# Mutations in a minibinder against a Sphingomonas DUF1488 protein

The target was a DUF1488 family protein from Sphingomonas.

Target sequence: MASSLVIDQNSLTDNDRERQVEFTAEIDGDDRDFAVKYAVLKELSGDEPEDDALELFERFSDEIVDVCAEAAMKKPSASLIVIDEGDLE

Starting minibinder, 70 residues: MSPRQRRLVREAIPLITKFIRRVIRRLRREGRGTVRDVVRYLWEMYKYRTGVSFDTFYENLRGTVEYYLQ

The predicted pose of the binder on its target:
């Protein structure tokens, strides 16, 4: 069974300065921090985020959650898991 | 299908090809890896911009999905 990832909705933040969506999520009882680059949202939607990054994040959340869970398994020691467009493959 | 809808479906294909292998792998793990399963998942994901019926989307995407399922 693949690891489940549950986003802490209160942590979900659009960081336009760093051009990423940030959040904490629980994976198998452990909290982990994530940053999903805007480039991921552009690859999925075809459009550069413009004040709608959280909307795009929610629209594609199933794909993003899958990518995040996989990355967390590959980087068990990382304090911040950064997801970029290459992780969609 | 209107000319606008045709264009929007055609524009979704290159977006889909960038991550379709991940979708297939995940859906297969869930027992949902048929051509129709994959197309339905992708249709739900992109119907907000294409506005087309599942049957229309299926006829336009089935060949692409079949290629990646080989």
């Amino acid at each position: 069974m693949a690891s489940s990832l549950v986003i802490d909705q209160n942590s979900l933040t659009d960081n336009d300065r760093e051009r990423q969506v940030e959040f904490t999520a629980e994976i198998d009882g452990d909290d982990r921090d994530f940053a999903v680059k805007y480039a991921v949202l552009k690859e999925l939607s075809g459009d550069e985020p413009e004040d709608d990054a959280l909307e795009l994040f929610e629209r594609f959340s199933d794909e993003i959650v899958d990518v995040c869970a996989e990355a967390a398994m590959k980087k068990p020691s990382a304090s911040l898991i950064v997801i970029d467009e290459g992780d969609l493959e | 299908m209107s000319p606008r809808q045709r264009r929007l479906v055609r524009e979704a294909i290159p977006l889909i090809t960038k991550f379709i292998r991940r979708v297939i792998r995940r859906l297969r793990r869930e027992g949902r890896g048929t051509v129709r399963d994959v197309v339905r998942y992708l249709w739900e994901m992109y119907k907000y911009r294409t506005g087309v019926s599942f049957d229309t989307f299926y006829e336009n995407l089935r060949g692409t999905v079949e290629y990646y399922l080989q």

All structures and effects on binding described here were predicted by computation, and none was measured at the bench.

1. The first mutant combined R26E and Y46V. In the starting binder, R26 on helix 1 formed salt bridges with target E63 and D66, while Y46 on helix 2 hydrogen-bonded to the backbone of target L44 and lay against F60. The predicted interaction suffered badly, and the starting design remained the current lead. The mutant could not be placed on the target with confidence. A glutamate facing carboxylates probably caused repulsion, and valine lacked tyrosine's reach and hydroxyl, but the two effects could not be separated.

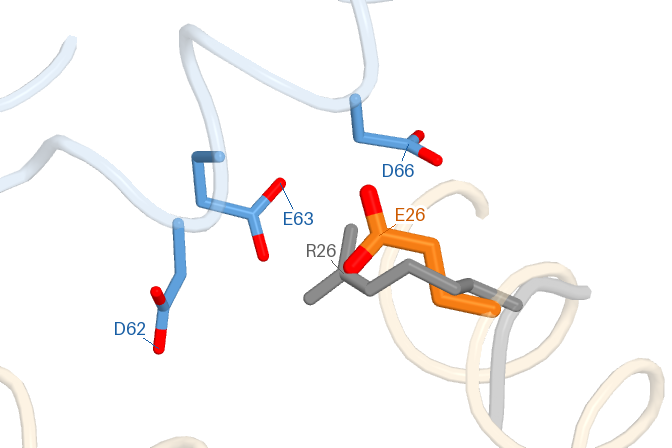
R26E laid onto the earlier design's pose near target D62, E63 and D66, with the old side chain gray, the new one orange and target residues blue. Dashes in these pictures mark polar contacts in a single prediction; the text follows the consensus of the predictions, so the two can differ.

2. F19I replaced a helix 1 phenylalanine that rested against target L44, E63 and L88. Carrying F19I, the modelled complex appeared more stable, and this mutant became the current lead. The isoleucine kept L44 and E63 and gave up L88. A smaller side chain may have fitted more comfortably, although the contacts alone did not explain the gain.

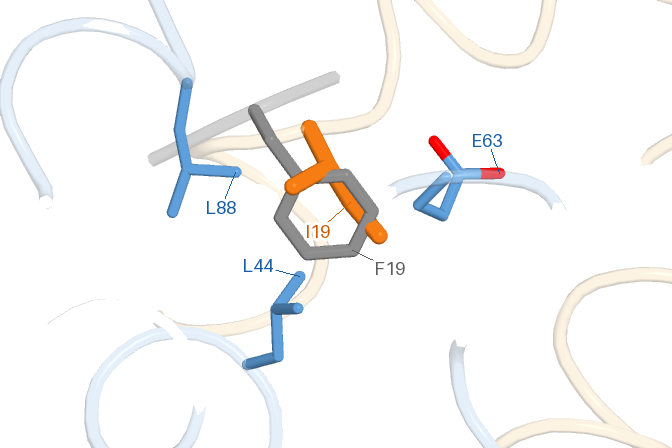
F19I, with target L44, E63 and L88.

3. Y46M exchanged the tyrosine that engaged the target's L44 backbone and F60. Predicted affinity declined sharply, and the mutation was dropped. Methionine found no lasting contact, and the neighboring interface shifted: binder L15 and R49 moved from target G46 and S45, respectively, to E43, and binder I19 lost target L44. The tyrosine's ring and hydrogen bond seemed to hold this end of the binder in register.

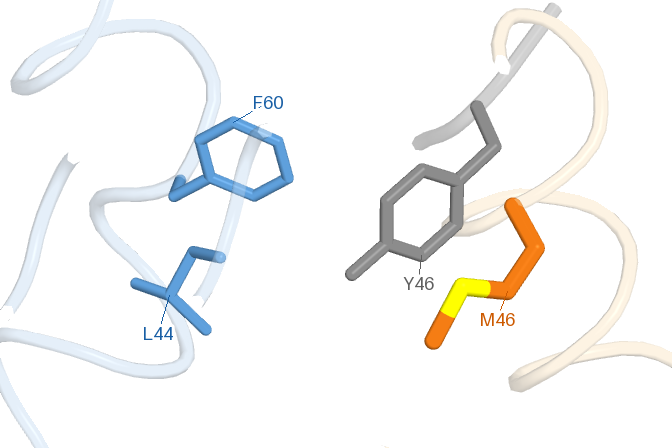
Y46M, with target L44 and F60.

4. M45R put a charge on helix 2 where methionine had leaned on target F60 and E63. The outcome was no real change in predicted binding, so the current lead stayed. The arginine lay along target R59 and F60, while binder R22 lost its salt bridge to target D66 and binder R49 picked up target G46. Arginine's aliphatic stem could presumably stand in for methionine.

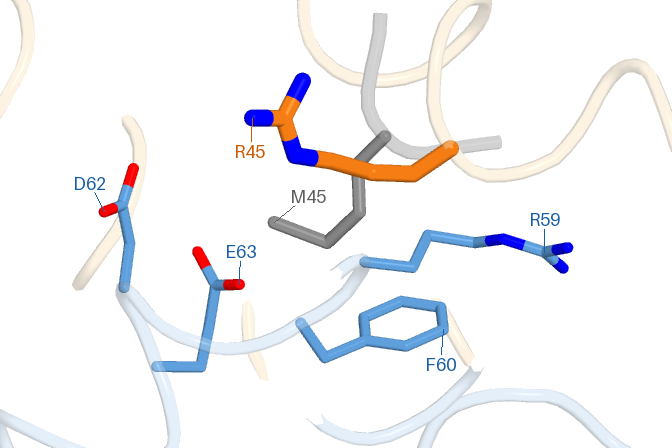
M45R, with target R59, F60, D62 and E63.

5. R22M and Y41H came together. Binder R22 had paired with target D66 and E70 and lain against V67, and binder Y41 had hydrogen-bonded to target E63. In short, binding was expected to be much worse, and neither mutation was kept. H41 preserved the hydrogen bond, whereas M22 touched target E63 and V67 with no salt bridges. That pointed to the lost charge at position 22, though the histidine may have contributed.

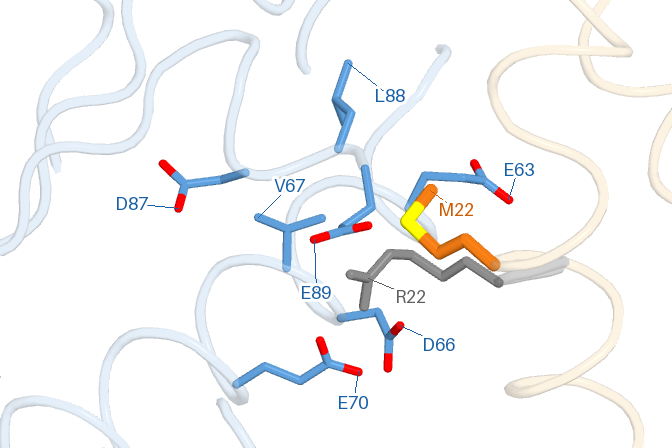
R22M, with target E63, D66, V67, E70 and D87.

6. I19R and R49N altered both helices. Binder I19 had sat against target L44 and E63, while binder R49 had bonded to the backbone of target S45 and paired with D47. The computed verdict was far worse, and the current lead stood. No reliable binding arrangement emerged, so there were no new contacts to read. Crowding a long, charged residue against target L44 could have been responsible, as could shortening and neutralizing binder residue 49.

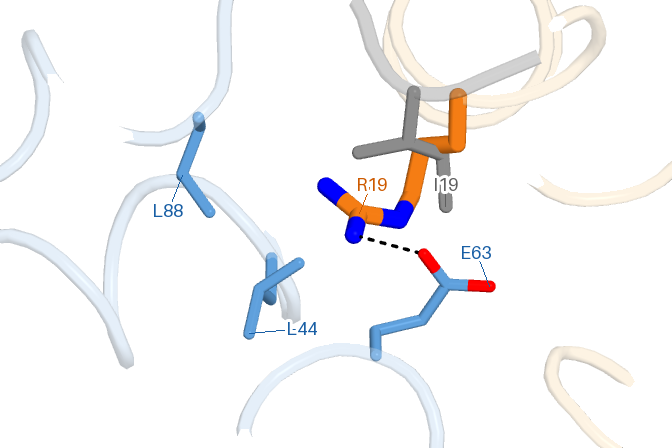
I19R, with target L44, E63 and L88.

7. E30R was paired with M45L. E30, on helix 1, had made no persistent target contact, and M45 had touched target F60 and E63. The predicted interaction benefited, and both mutations joined F19I in the current lead. L45 settled against target R59 and F60, binder Y41 added packing against target E63, and R30 found no steady partner. Leucine may have seated helix 2 better, or the charge reversal may have suited this acidic surface from a distance. Arginine at 45 had reached the same partners without a gain, so those contacts were not explanation enough.

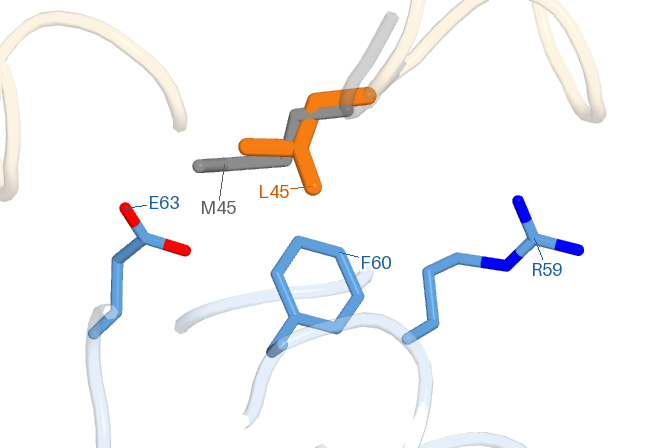
M45L, with target R59, F60 and E63.

8. R4E and R32L replaced arginines in helix 1 and the binder's loop, neither in steady contact with the target. With these mutations, the modelled complex appeared more stable than the current lead, and both were carried forward. Neither new residue engaged the target, and the contacts offered no explanation. An indirect effect on the binder's own fold was possible.

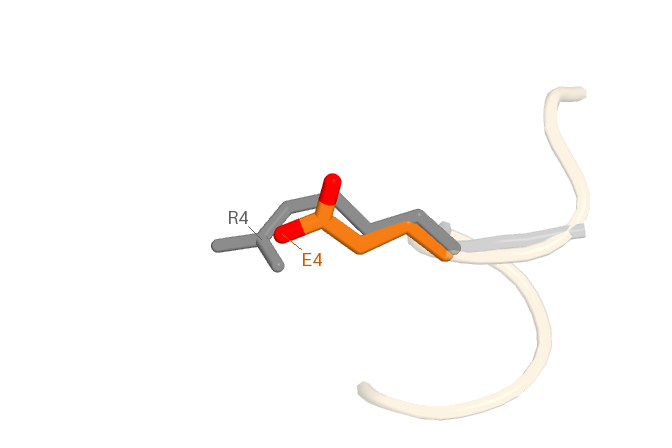
R4E, with no target residue close enough to be drawn.

9. L15R changed a helix 1 leucine that lay over target S45 and G46. Computed affinity fell steeply, and the leucine was retained. R15 hydrogen-bonded to the backbone of target E43 and touched G46, while binder R49 switched its backbone bond from target S45 to G46. The new polar contacts apparently did not make up for disturbing the fit around target S45.

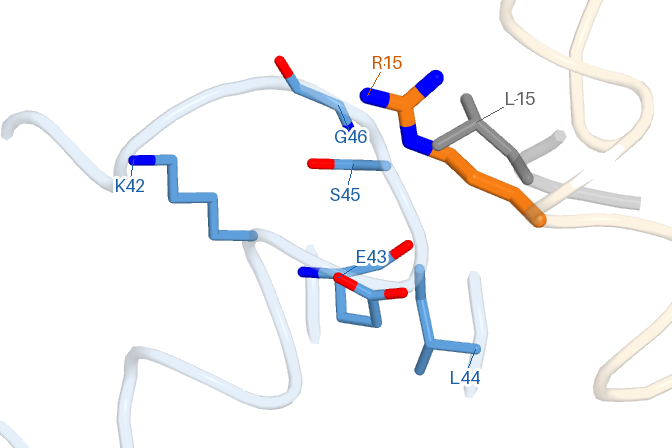
L15R, with target K42 through G46.

10. Y48N and R49L changed neighbors on helix 2. Y48 had rested on target R59, and R49 had held the target's S45 backbone and D47. The result was a loss of predicted binding, and the pair was set aside. N48 only grazed target R59, and L49 scarcely reached S45. Both replacements were probably too short, and leucine's side chain could supply neither the hydrogen bond nor the salt bridge.

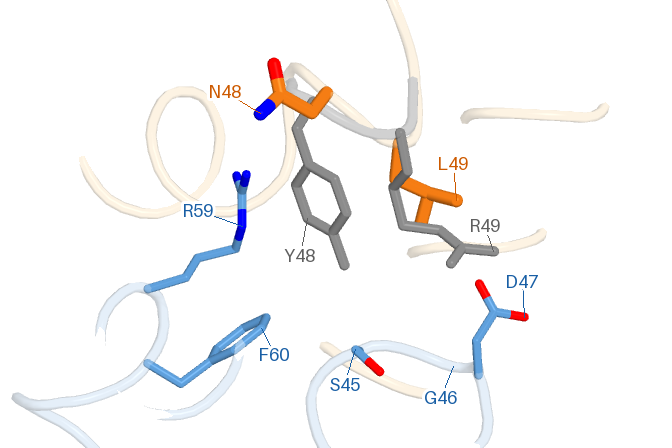
Y48N and R49L, with target S45, G46, D47, R59 and F60.

11. I19F restored the original phenylalanine, alongside R25K. In the current lead, I19 touched target E63 and R25 paired with target D66. The prediction came down to little or no change, and the current lead was kept. F19 regained target L44, while K25 had no stable partner. The salt bridge from position 25 therefore looked dispensable, and isoleucine's earlier advantage may have depended on context, although the mutations could also have offset each other.

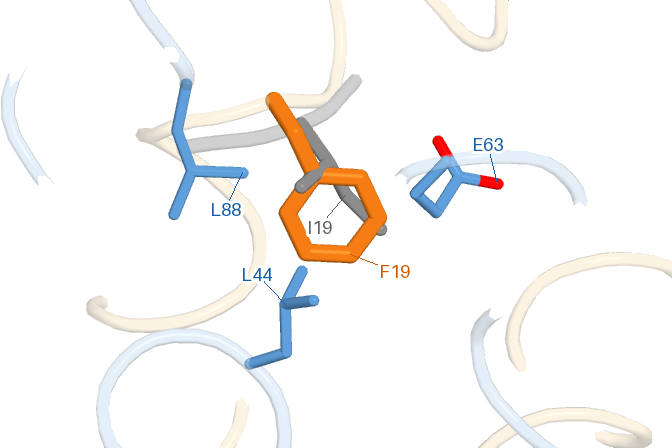
I19F, with target L44, E63 and L88.

12. V23L enlarged a helix 1 residue that only brushed target E63. The call on predicted binding was no real difference, and valine stayed. Leucine was just as marginal against E63, and binder I19 lost its contact with that residue. Position 23 seemed too peripheral for an extra carbon to matter.

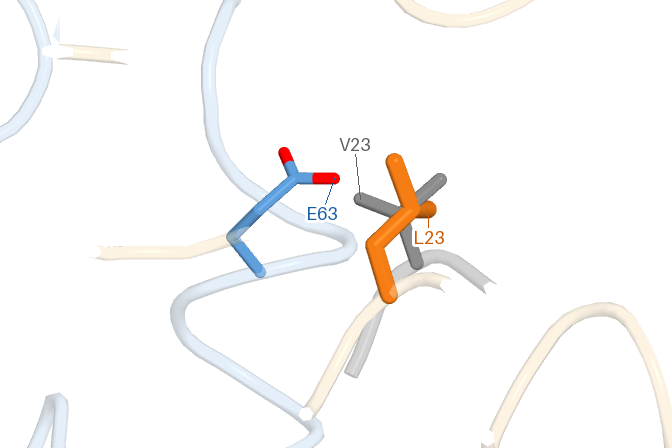
V23L, with target E63.

13. L15I came with R22N. L15 had covered target S45 and G46, while R22 had lain on target V67, paired with E70 and bonded to the D87 backbone. The modelled interaction suffered severely, and the mutant was discarded. N22 touched only target D66, I15 moved to target L44, and binder R49 lost its bond to target S45. As with R22M, removing the long cation was a plausible cause, but here too a second mutation could have shared the blame.

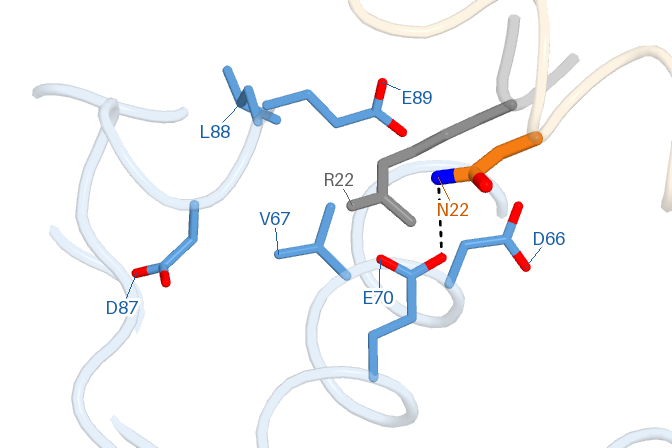
R22N, with target D66, V67, E70 and D87.

14. Y46W put a larger aromatic in place of the tyrosine that met the target's L44 backbone and F60. Carrying it, the complex was predicted to be far less stable than the current lead, which kept its tyrosine. Tryptophan still lay against target F60 but made no bond to L44. With the other contacts unchanged, this suggested that the precisely placed hydroxyl mattered, though the indole's bulk may also have hurt.

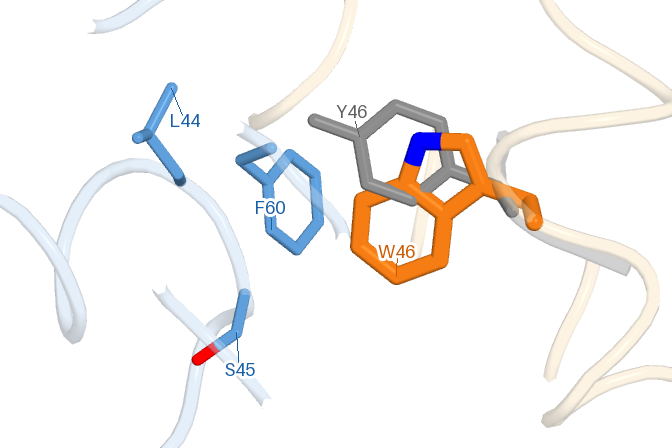
Y46W, with target L44, S45 and F60.

15. I19T and R49H replaced the isoleucine beside target E63 and the arginine that engaged target S45 and D47. Predicted affinity dropped a long way, and neither mutation was adopted. T19 still touched E63, while H49 kept the S45 backbone bond and met G46 but lost the D47 salt bridge. Binder R26, R30 and Y41 gained polar contacts with target D62. The missing charge at 49, the greater polarity at 19, or both may have outweighed these additions.

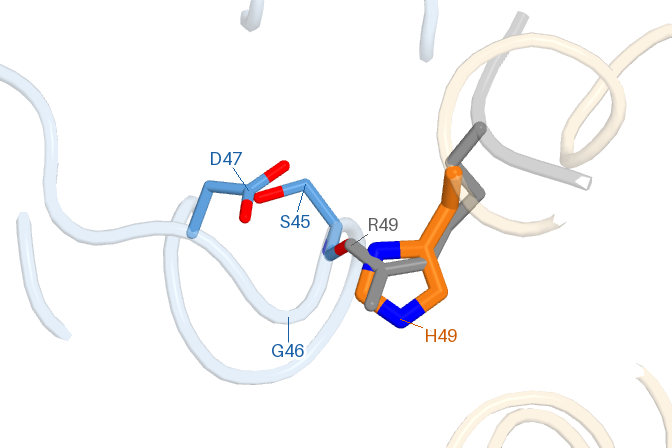
R49H, with target S45, G46 and D47.

16. L15F and Y48H changed the leucine over target S45 and G46 and the tyrosine against target R59. The outcome was weaker predicted binding, leaving the current lead in place. F15 retained only G46, while H48 stayed against R59 and added a hydrogen bond to it. Phenylalanine may have fitted that stretch of backbone poorly, or histidine may have offered too little nonpolar surface.

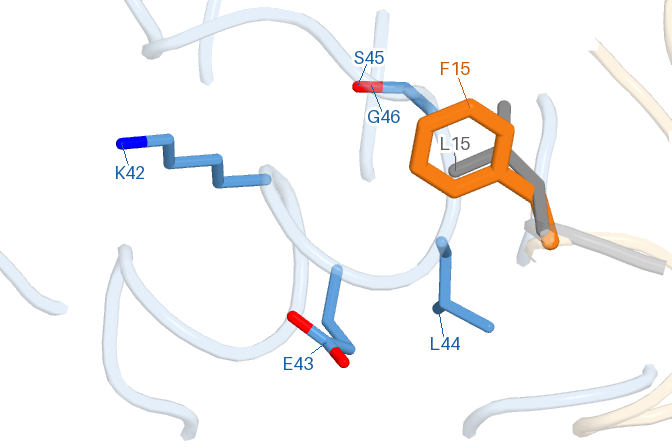
L15F, with target K42 through G46.

17. L15M was combined with Y46D, replacing the binder's contacts with target S45 and G46 and with L44 and F60, respectively. Put briefly, much poorer binding was expected, and the mutant went no further. M15 shifted to target L44, D46 had no consistent contact, and binder R49 lost both target S45 and D47. Given the single mutants at 46, losing the tyrosine could well have sufficed, and a new carboxylate near an acidic surface was unlikely to help.

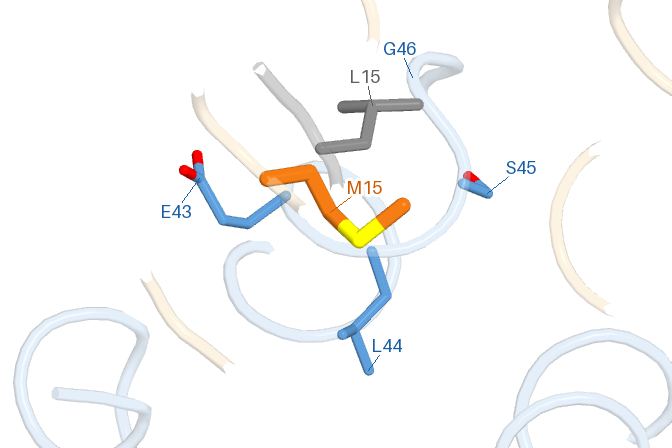
L15M, with target E43, L44, S45 and G46.

18. Y48F removed the hydroxyl from the tyrosine resting on target R59. Predicted binding was judged about the same, and the current lead was unchanged. Phenylalanine kept R59 and also reached target S45 and F60. At this position the ring appeared to do the work without needing the hydroxyl.

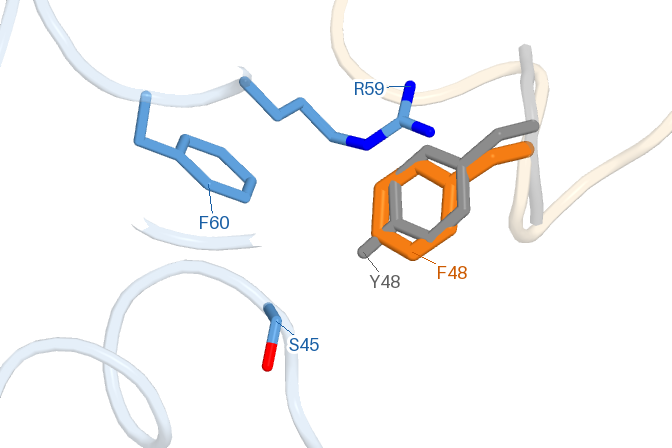
Y48F, with target S45, R59 and F60.

The best design overall was mutant 8, which carried R4E, F19I, E30R, R32L and M45L. It was predicted to bind far better than the starting design, and its interface was modelled with confidence.

Final sequence: MSPEQRRLVREAIPLITKIIRRVIRRLRRRGLGTVRDVVRYLWELYKYRTGVSFDTFYENLRGTVEYYLQ

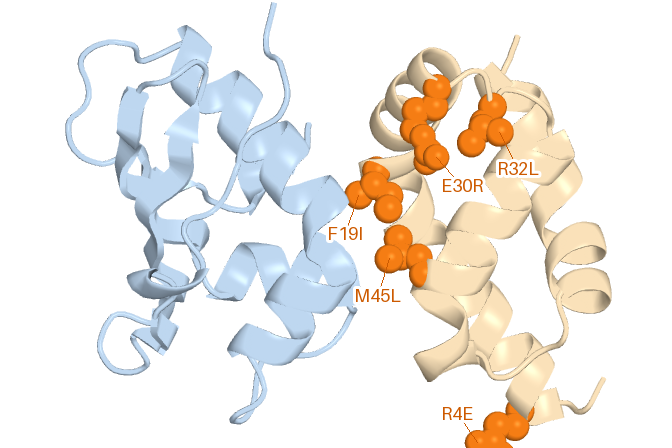
The final complex, with the target pale blue, the binder pale orange and the side chains that differ from the start as orange spheres.

The predictions favored a binder that met the target's acidic surface with long, positive side chains from helix 1. Binder K18 paired with target E43, R22 with target E70, R25 with target D66, and R26 with target E63 and D66. Arginines at 22 and 26 looked most worth keeping, although that evidence came from double mutants; R25 seemed more forgiving, and K18 was never varied. On the same helix, leucine was preferred at 15, over target S45 and G46. Position 19 did best with a hydrophobic residue, isoleucine or, in one context, phenylalanine.

On helix 2, the clearest predicted preference was for tyrosine at 46, with its ring against target F60 and its hydroxyl on the L44 backbone. Around it, the favored binder had arginine at 49 to reach target S45 and D47, tyrosine or phenylalanine at 48 against target R59, leucine at 45 against target R59 and F60, and Y41 bonded to target E63. Mutations away from the interface also improved predicted binding, for reasons the contacts did not reveal.

The changes to avoid, on these predictions, were replacing binder Y46 even with another aromatic such as tryptophan, putting arginine at 15 and, less certainly, making 19 polar or removing the positive charge from 22, 26 or 49. Mutants that added hydrogen bonds elsewhere while disturbing these positions still fared worse.